Target, RecQ-mediated genome instability protein 2 from Mesangiospermae: MDYKLAALKLMSGQLKDVSTSKSGMTFGGILFQRAWIQGTLVAQTEQGRFYVDDGTGIVELQLSNEHLLRNWKIGMYVMTIGLLFMRTGEPPLIRVHKMVDLSGSPDREAMWYLEVIEAYKMFYDFSFEE
Starting binder, a nanobody: QVQLVETGGGLVQAGGSLRLSCAASGNISSIDRMGWFRQAPGKQRELVAAINRVLLAAYADSVKGRFTISRDNTKGSVYLQMNSLKPEDTAVYYCAAKVLLRGGGTTNYWGRGTQVTVSS

Folding the sequences together gives this model.
Amino acid sequence: MDYKLAALKLMSGQLKDVSTSKSGMTFGGILFQRAWIQGTLVAQTEQGRFYVDDGTGIVELQLSNEHLLRNWKIGMYVMTIGLLFMRTGEPPLIRVHKMVDLSGSPDREAMWYLEVIEAYKMFYDFSFEE
Amino acid sequence: QVQLVETGGGLVQAGGSLRLSCAASGNISSIDRMGWFRQAPGKQRELVAAINRVLLAAYADSVKGRFTISRDNTKGSVYLQMNSLKPEDTAVYYCAAKVLLRGGGTTNYWGRGTQVTVSS
Repeated sequence: MDYKLAALKLMSGQLKDVSTSKSGMTFGGILFQRAWIQGTLVAQTEQGRFYVDDGTGIVELQLSNEHLLRNWKIGMYVMTIGLLFMRTGEPPLIRVHKMVDLSGSPDREAMWYLEVIEAYKMFYDFSFEE
Repeated sequence: QVQLVETGGGLVQAGGSLRLSCAASGNISSIDRMGWFRQAPGKQRELVAAINRVLLAAYADSVKGRFTISRDNTKGSVYLQMNSLKPEDTAVYYCAAKVLLRGGGTTNYWGRGTQVTVSS
């Protein structure tokens, strides 16, 4: 596992544009392994996995034993960073490395979409068009 | 106001490796992103790899897993490590830099190119 690869700031709806191949997973030509997703916890499985919804799609969260000790509840707005796995016929899965409760900062949800747009403009656009 | 000089091209057997270097001089602090393009005879110039100020990189599908771009922001240098070379990688390779202008626009600077030839 290479912790040095940058996590991409993405909306869940952008994950449909991720390409998978034997060379790895890419977004816009960018090789990556980790995604940074923020959204609301909307459902929980019997095994304790959560679904997070950012208004553009659903991502499933696989929590470590350390994170499971935290009292996560449906309705919390969270930041999550972890390894992204694209799955056929199921929502994308994030194996969580870091997760933070942002429910006390409601303007963070309002700002997130703009942060994703800015990240794309500043860091994910590699065009040399005039 | 930015000059780019490529080195490291040459002739190599299929399966071999080459490392291209590009040195930038002039107003290097204004460089936003750097990249490598290539153009084979009878084909359009294509992006091979690009790297930005925070060292995030993007690659063409045809080179992923074989080529690695890297950048030294202090020196204004960019490098392309090319492994597992194939005859179809034969091309003139060009270094490029996109520069931010004070007025909010951008402009591109290009090197003269270096020939890479991969024999079968």

RecQ-mediated genome instability protein 2 belongs to a helicase-topoisomerase assembly that helps keep the genome stable. The nanobody's residues were numbered sequentially along the chain shown, not by an antibody scheme. All the structures and all the verdicts on binding described here were computed by models; none was measured in an experiment.

In the modelled starting complex, the nanobody sat against two parts of the target. One was the C-terminal stretch from Phe123 to Glu130, rich in aromatic side chains (Phe123, Tyr124, Phe126, Phe128) and in acids (Asp125, Glu129, Glu130). The other was a set of loops that included Leu8, Ser23, Thr26, Gly29 and Ile30. From CDR1, Arg33 formed a salt bridge with Asp125. CDR2 supplied mostly small or greasy side chains: Ala50 against Phe126, Val54 against Phe123, and Leu56 and Ala58 across to Ile30. Asn52 hydrogen-bonded to the backbone of Phe123, and Tyr59 paired with Gly29, backbone to backbone. In CDR3, Ala96, Lys98 and Asn108 gathered around Phe128. This design was the first template.

The first variant carried two CDR2 mutations, glycine in place of Ala50 and tyrosine in place of Leu56. Together they were predicted to weaken binding, and the template was kept. Ala50 had rested on Phe126, a contact that glycine all but lost. Leu56 had touched Leu8, Ile30, Phe123, Tyr124 and Phe126; the tyrosine kept only Phe123 and Tyr124 of these and added Ala6. The likeliest reason is lost hydrophobic contact, though the share of each mutation is unknown.

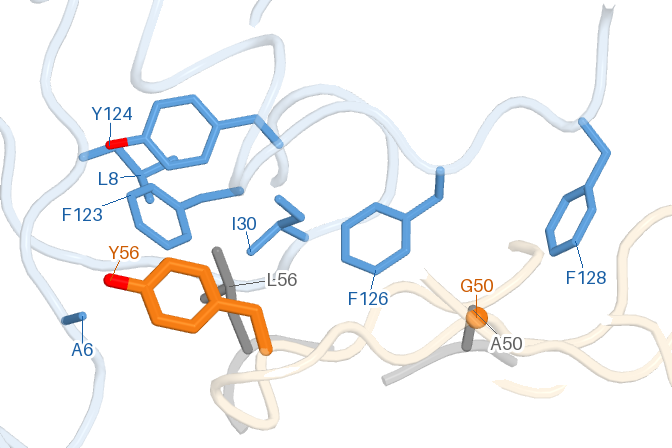
Glycine in place of Ala50 and tyrosine in place of Leu56, with the old side chains in gray, the new ones in orange and target residues including Leu8, Ile30, Phe123 and Phe126 in blue. The close-ups each come from a single predicted structure, whose polar contacts are dashed; a bond that most other predictions lack is treated as absent in the text.

The next variant placed glutamate at Ala96 and aspartate at Lys98, both in CDR3. The pair was predicted to be strongly deleterious, so the template stood. Ala96 had packed on the target's Phe128, as had Lys98, which also hydrogen-bonded to the backbone of Glu129. The model gave no reliable placement for the variant, so its new contacts cannot be read. A plausible cause is charge: two acids were brought to a surface that already held Asp125, Glu129 and Glu130.

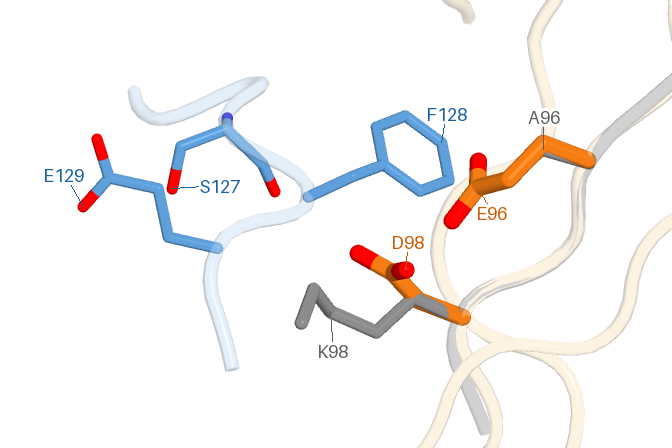
Glutamate in place of Ala96 and aspartate in place of Lys98, laid onto the earlier pose beside the target's Ser127, Phe128 and Glu129.

Isoleucine in place of Val54, in CDR2, was then combined with serine in place of Thr106, in CDR3. The combination was predicted to be neutral and was not carried forward. Isoleucine packed on Phe123 just as valine had, which is reasonable for two hydrophobic side chains of similar size. Residue 106 had made no steady contact, and its serine only grazed Glu129 and Glu130.

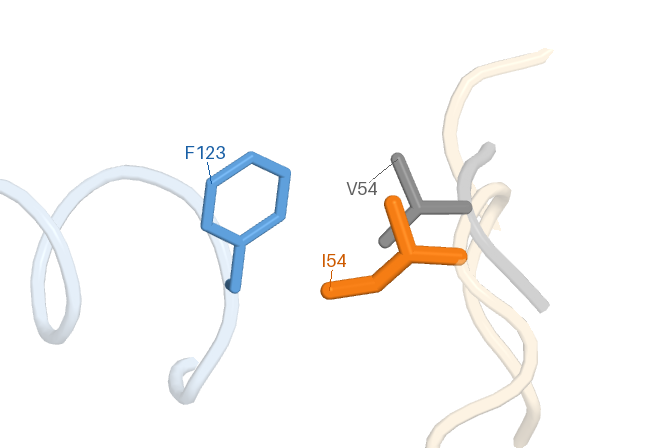
Isoleucine in place of Val54, drawn with the target's Phe123.

Another variant paired threonine in place of Gly35, in CDR1, with valine in place of Leu56. Binding was predicted to weaken greatly, and the template again remained. Gly35 had made only slight contact with Phe128, whereas Leu56 had spanned five target residues. No trustworthy pose came back. Valine is shorter than leucine and may have covered less of that greasy surface, but the added bulk at position 35 could equally have been to blame.

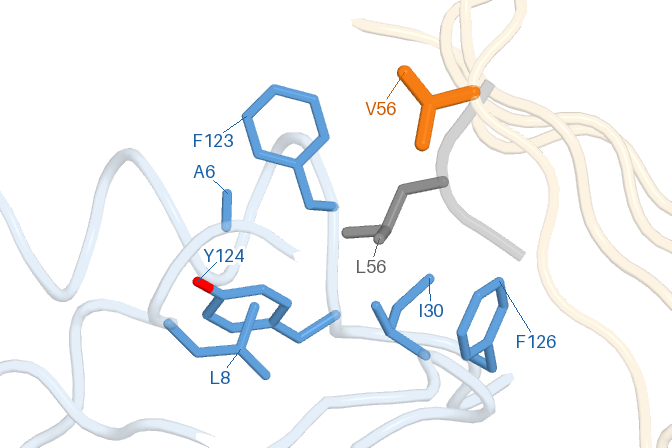
Valine in place of Leu56, with target residues including Leu8, Ile30, Phe123 and Phe126.

Leucine in place of Ala50 and valine in place of Ala58 enlarged two CDR2 side chains at once. This variant was predicted to weaken binding and was set aside. Locally, little seemed wrong: Leu50 touched Phe126 and also Phe128, and Val58 kept alanine's contacts with Gly29, Ile30 and Phe126. Elsewhere, however, Tyr59 lost its backbone pairing with Gly29, and Lys64 lost its contacts with Thr26. The added bulk may have shifted CDR2 away from the target's loops.

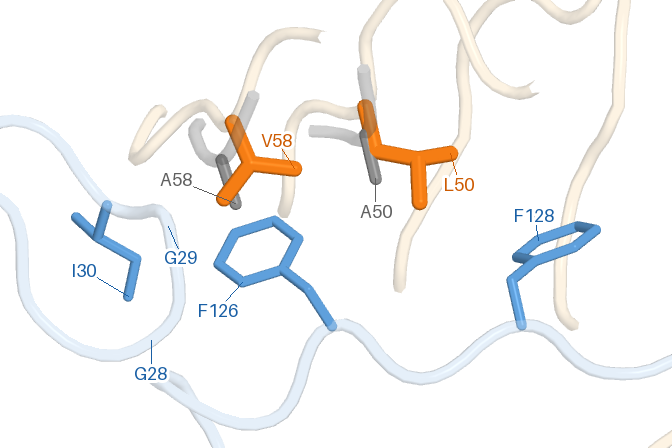
Leucine in place of Ala50 and valine in place of Ala58, near the target's Gly29, Ile30, Phe126 and Phe128.

Aspartate in place of Asn52 was next joined to glycine in place of Tyr59, again in CDR2. The predicted effect was strongly deleterious, and the template did not change. Asn52 had hydrogen-bonded to the backbone of Phe123 and packed on Phe126, while Tyr59 had met Gly29 through its backbone alone. The variant's pose was too uncertain to interpret. Aspartate's negative charge probably suited this aromatic surface, with Asp125 close by, less well than neutral asparagine.

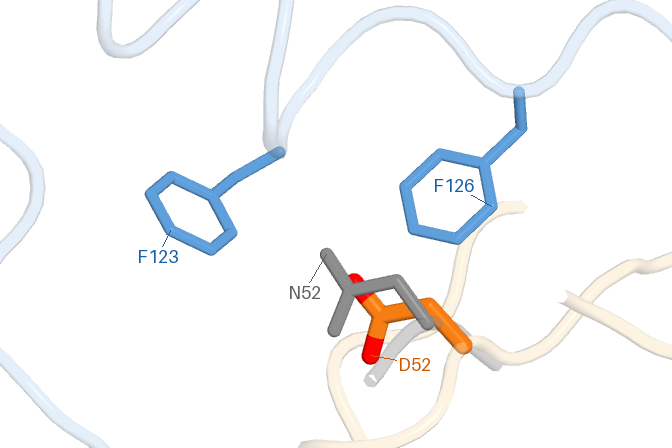
Aspartate in place of Asn52, with the target's Phe123 and Phe126.

In the following variant, tyrosine took the place of Arg33 and isoleucine that of Val54. It was predicted to strengthen binding and became the new template. Arg33 had held Asp125 by a salt bridge and hydrogen-bonded to the backbone of Asp125 and Ser127. Tyr33 gave up that salt bridge, but hydrogen-bonded to the backbone from Lys121 through Asp125 and packed on Met122 and Phe123 as well as Phe126 and Phe128. Lys98 now formed a salt bridge with Asp125 instead. An aromatic side chain with a polar end seems well matched to a surface of exposed backbone and phenylalanines. Ile54 still packed on Phe123, as in the earlier neutral pair, so it probably contributed less, though the two were not separated.

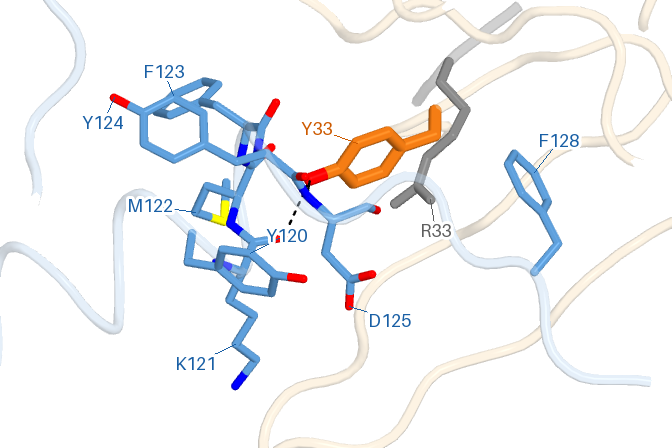
Tyrosine in place of Arg33, among target residues including Lys121, Met122, Phe123 and Asp125.

Against this new template, phenylalanine in place of Tyr33 was tried with aspartate in place of Gly35. The CDR1 pair was predicted to weaken binding greatly, and the template was retained. Its pose could not be trusted. Phenylalanine has no hydroxyl, so it could not have kept the side-chain hydrogen bonds to the target's backbone. Aspartate also put a negative charge near Phe128, and either change might have done the damage.

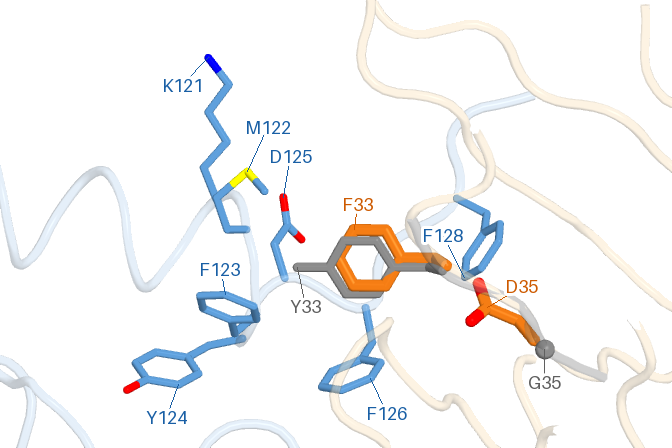
Phenylalanine in place of Tyr33 and aspartate in place of Gly35, laid onto the earlier pose near target residues including Met122, Phe123, Asp125 and Phe128.

Histidine in place of Ile54 and serine in place of Ala58 followed in CDR2. They were predicted to be strongly deleterious together and were not kept. His54 still packed on Phe123. Ser58 gained a hydrogen bond to the backbone of Gly28 but lost alanine's contact with Ile30, and residue 59 once more lost its pairing with Gly29. Both mutations put polar groups where hydrophobic ones had been, which may explain the result.

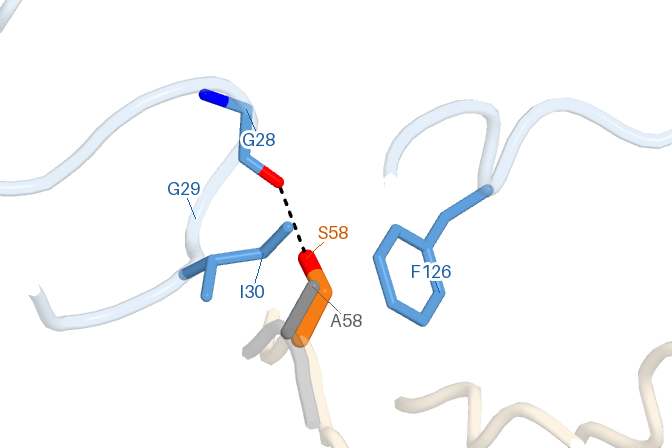
Serine in place of Ala58, with the target's Gly28, Gly29, Ile30 and Phe126.

Aspartate returned in place of Asn52, this time alongside phenylalanine in place of Tyr59. Binding was again predicted to weaken greatly, leaving the template as it was. In that template Asn52 hydrogen-bonded to the backbone of Phe123 and packed on its ring. The variant had no dependable pose. Because aspartate was the mutation common to both failed pairs, its charge is the more likely culprit, although neither pair tested it alone.

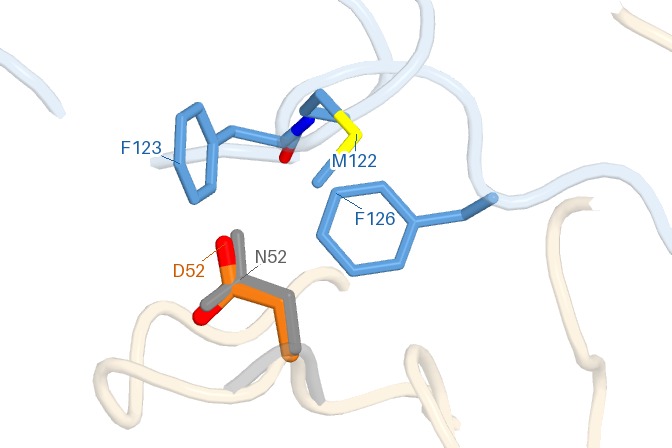
Aspartate in place of Asn52, laid onto the earlier pose with the target's Met122, Phe123 and Phe126.

In CDR3, glycine in place of Ala96 was combined with tyrosine in place of Leu100. The variant was predicted to be strongly deleterious, and the template held. Gly96 barely reached Phe128, which alanine had packed against. Leu100 had rested on Met122; Tyr100 turned to Lys121 and hydrogen-bonded to Asp125. The new polar contact evidently did not make up for the hydrophobic ones lost.

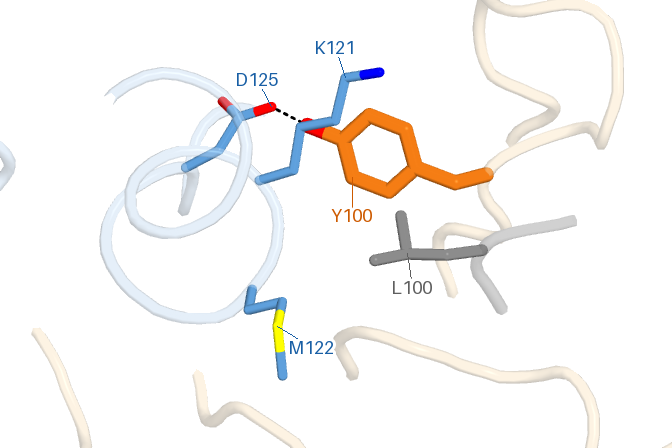
Tyrosine in place of Leu100, with the target's Lys121, Met122 and Asp125.

Asparagine in place of Ala50 and histidine in place of Leu100 came next. The predicted loss of binding was large, and neither mutation was carried forward. Ala50 had packed on Phe126 and Leu100 on Met122, both hydrophobic contacts. With no reliable pose to examine, the best inference is that polar side chains fitted these greasy spots poorly.

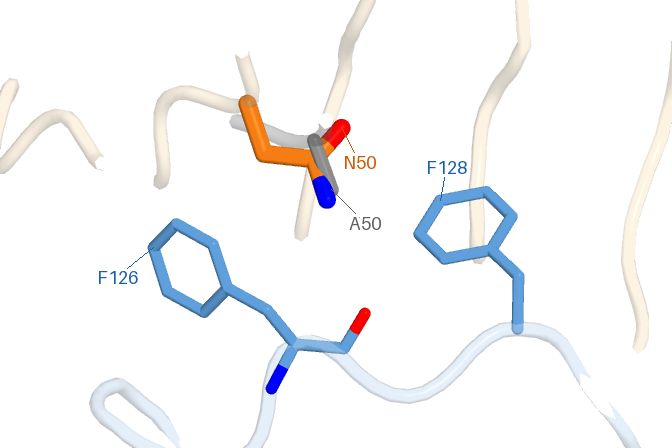
Asparagine in place of Ala50, near the target's Phe126 and Phe128.

Tyrosine in place of Asn52 was then paired with valine in place of Ile54. This, too, was predicted to be strongly deleterious, and the template stayed. The pose was unreliable. Since valine and isoleucine had looked interchangeable at position 54, suspicion falls on Tyr52, whose bulk may not have fitted where the smaller asparagine met Phe123.

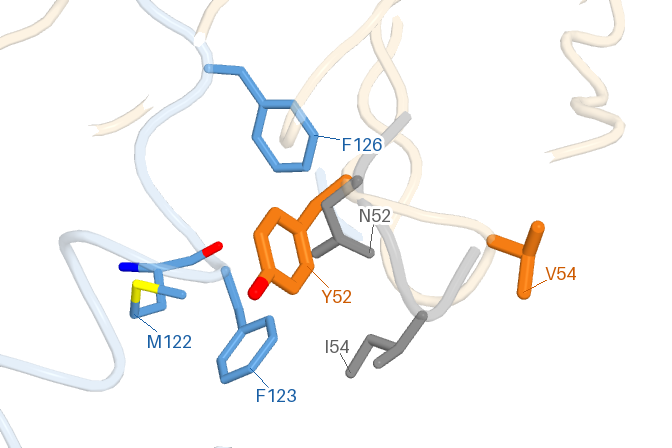
Tyrosine in place of Asn52 and valine in place of Ile54, laid onto the earlier pose with the target's Met122, Phe123 and Phe126.

One variant restored arginine in place of Tyr33 and added phenylalanine in place of Leu100. It was predicted to weaken binding, so Tyr33 and Leu100 were kept. Arg33 recovered its salt bridge with Asp125, but the hydrogen bonds along Lys121 to Tyr124 disappeared, as did Lys98's own salt bridge with Asp125. Phe100 made no steady contact. The likely reason is that arginine duplicated a charge contact Lys98 could already provide.

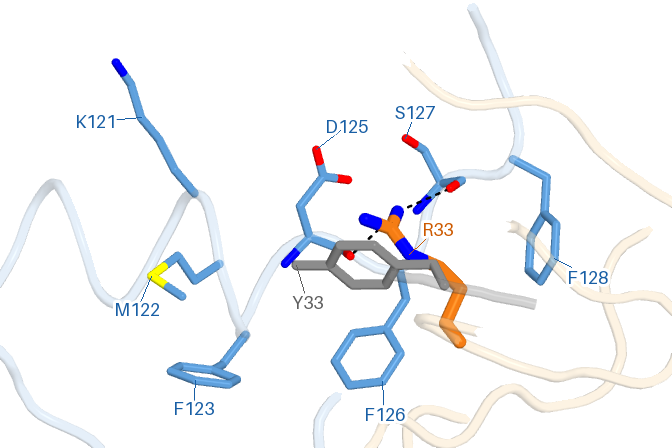
Arginine in place of Tyr33, with target residues including Lys121, Met122, Phe123 and Asp125.

Arginine in place of Tyr33 appeared again, now with arginine in place of Leu56. Here the predicted weakening was large, and the template was unchanged. Arg33 made the same exchange of contacts as before. Arg56 hydrogen-bonded to the backbone of Ala6 and touched Ile30 and Phe126, but lost leucine's contact with Tyr124. A charged side chain was probably a poor substitute for leucine on this hydrophobic patch.

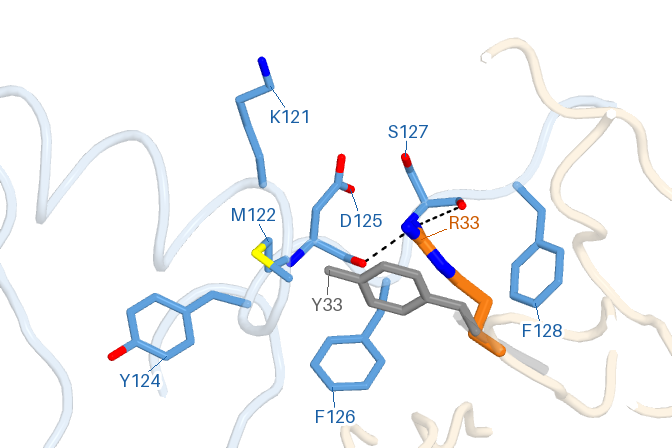
Arginine in place of Tyr33, with target residues including Lys121, Met122, Asp125 and Phe128.

Aspartate in place of Leu55 and glutamine in place of Tyr59 were introduced together in CDR2. The pair was predicted to be beneficial and became the new template. Residue 55 made no steady contact before or after, and Gln59 kept the backbone pairing with Gly29. Around them, Asn52 gained Phe126, Leu56 gained Phe123, and Asn108 gained a hydrogen bond to the backbone of Phe128. These small gains fit the prediction, but the contacts do not show how the two mutations produced them.

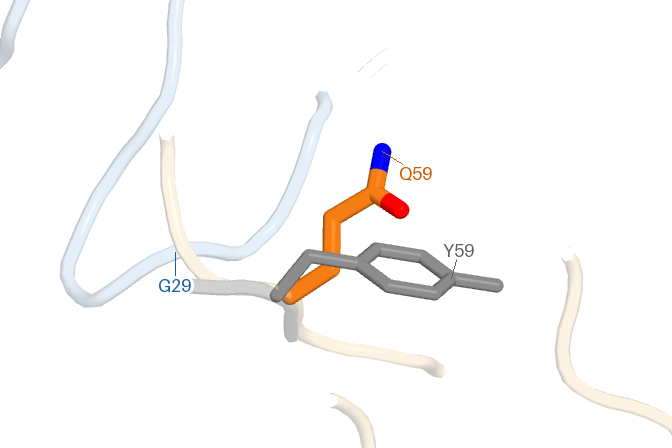
Glutamine in place of Tyr59, with the target's Gly29.

Arginine in place of Lys98 was tested on that template with isoleucine in place of Leu100. Binding was predicted to weaken greatly, and the template was kept. Lys98 had formed a salt bridge with Asp125, hydrogen-bonded to the backbone of Asp125 and Ser127, and packed on Phe128; Leu100 had packed on Met122. No dependable pose was obtained. Arginine preserves the positive charge, so charge alone cannot explain the result; the larger side chain or the reshaped residue 100 may have disturbed the fit.

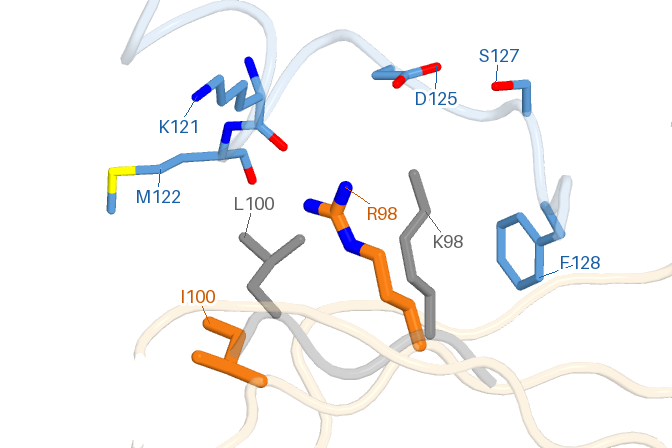
Arginine in place of Lys98 and isoleucine in place of Leu100, laid onto the earlier pose with target residues including Met122, Asp125, Ser127 and Phe128.

The best design overall was therefore the variant with Asp55 and Gln59, which also carried Tyr33 and Ile54. It was predicted to bind better than the starting nanobody, with moderate confidence in its modelled interface.

Final binder: QVQLVETGGGLVQAGGSLRLSCAASGNISSIDYMGWFRQAPGKQRELVAAINRIDLAAQADSVKGRFTISRDNTKGSVYLQMNSLKPEDTAVYYCAAKVLLRGGGTTNYWGRGTQVTVSS

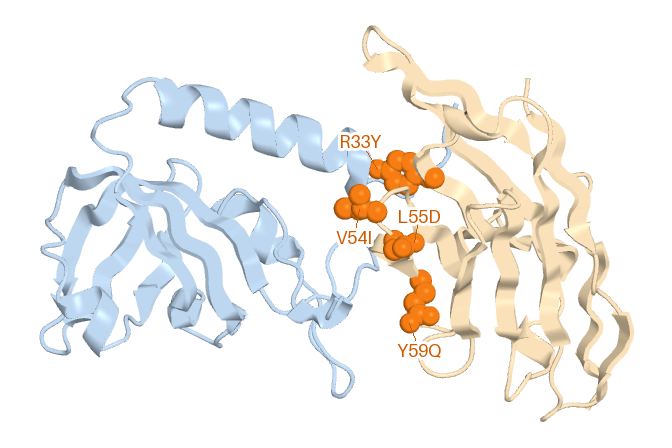
The whole final complex, with the target in pale blue, the binder in pale orange and the side chains that differ from the start as orange spheres.

The predictions favored a binder that met the target's C-terminal stretch with hydrophobic and aromatic surface, plus a few well-placed polar groups. At position 33 they favored tyrosine, which combined ring contacts with hydrogen bonds to the backbone from Lys121 to Asp125; arginine did worse in both later pairs, and phenylalanine failed alongside a second mutation. Position 98 appeared to want lysine, opposite Asp125, since aspartate and even arginine failed there, each in company.

In CDR2, small alanines at 50 and 58 were favored over every replacement tried, whether smaller, larger or more polar. Leucine was the best choice seen at 56, and a branched hydrophobic side chain, valine or isoleucine, served at 54 against Phe123. Asparagine at 52 seemed hard to replace, as both aspartate and tyrosine accompanied large losses. Position 59 touched the target through its backbone, and glutamine was accepted there. In CDR3, alanine at 96 and leucine at 100 were favored against Phe128 and Met122.

The main things to avoid were added negative charge close to the target's acidic, aromatic tail, and polar or oversized side chains in the tight hydrophobic contacts. Aspartate at 55, which lay away from direct contact, shows that the caution about charge applies to the interface itself. Because every variant changed two residues, these preferences for single positions remain inferences.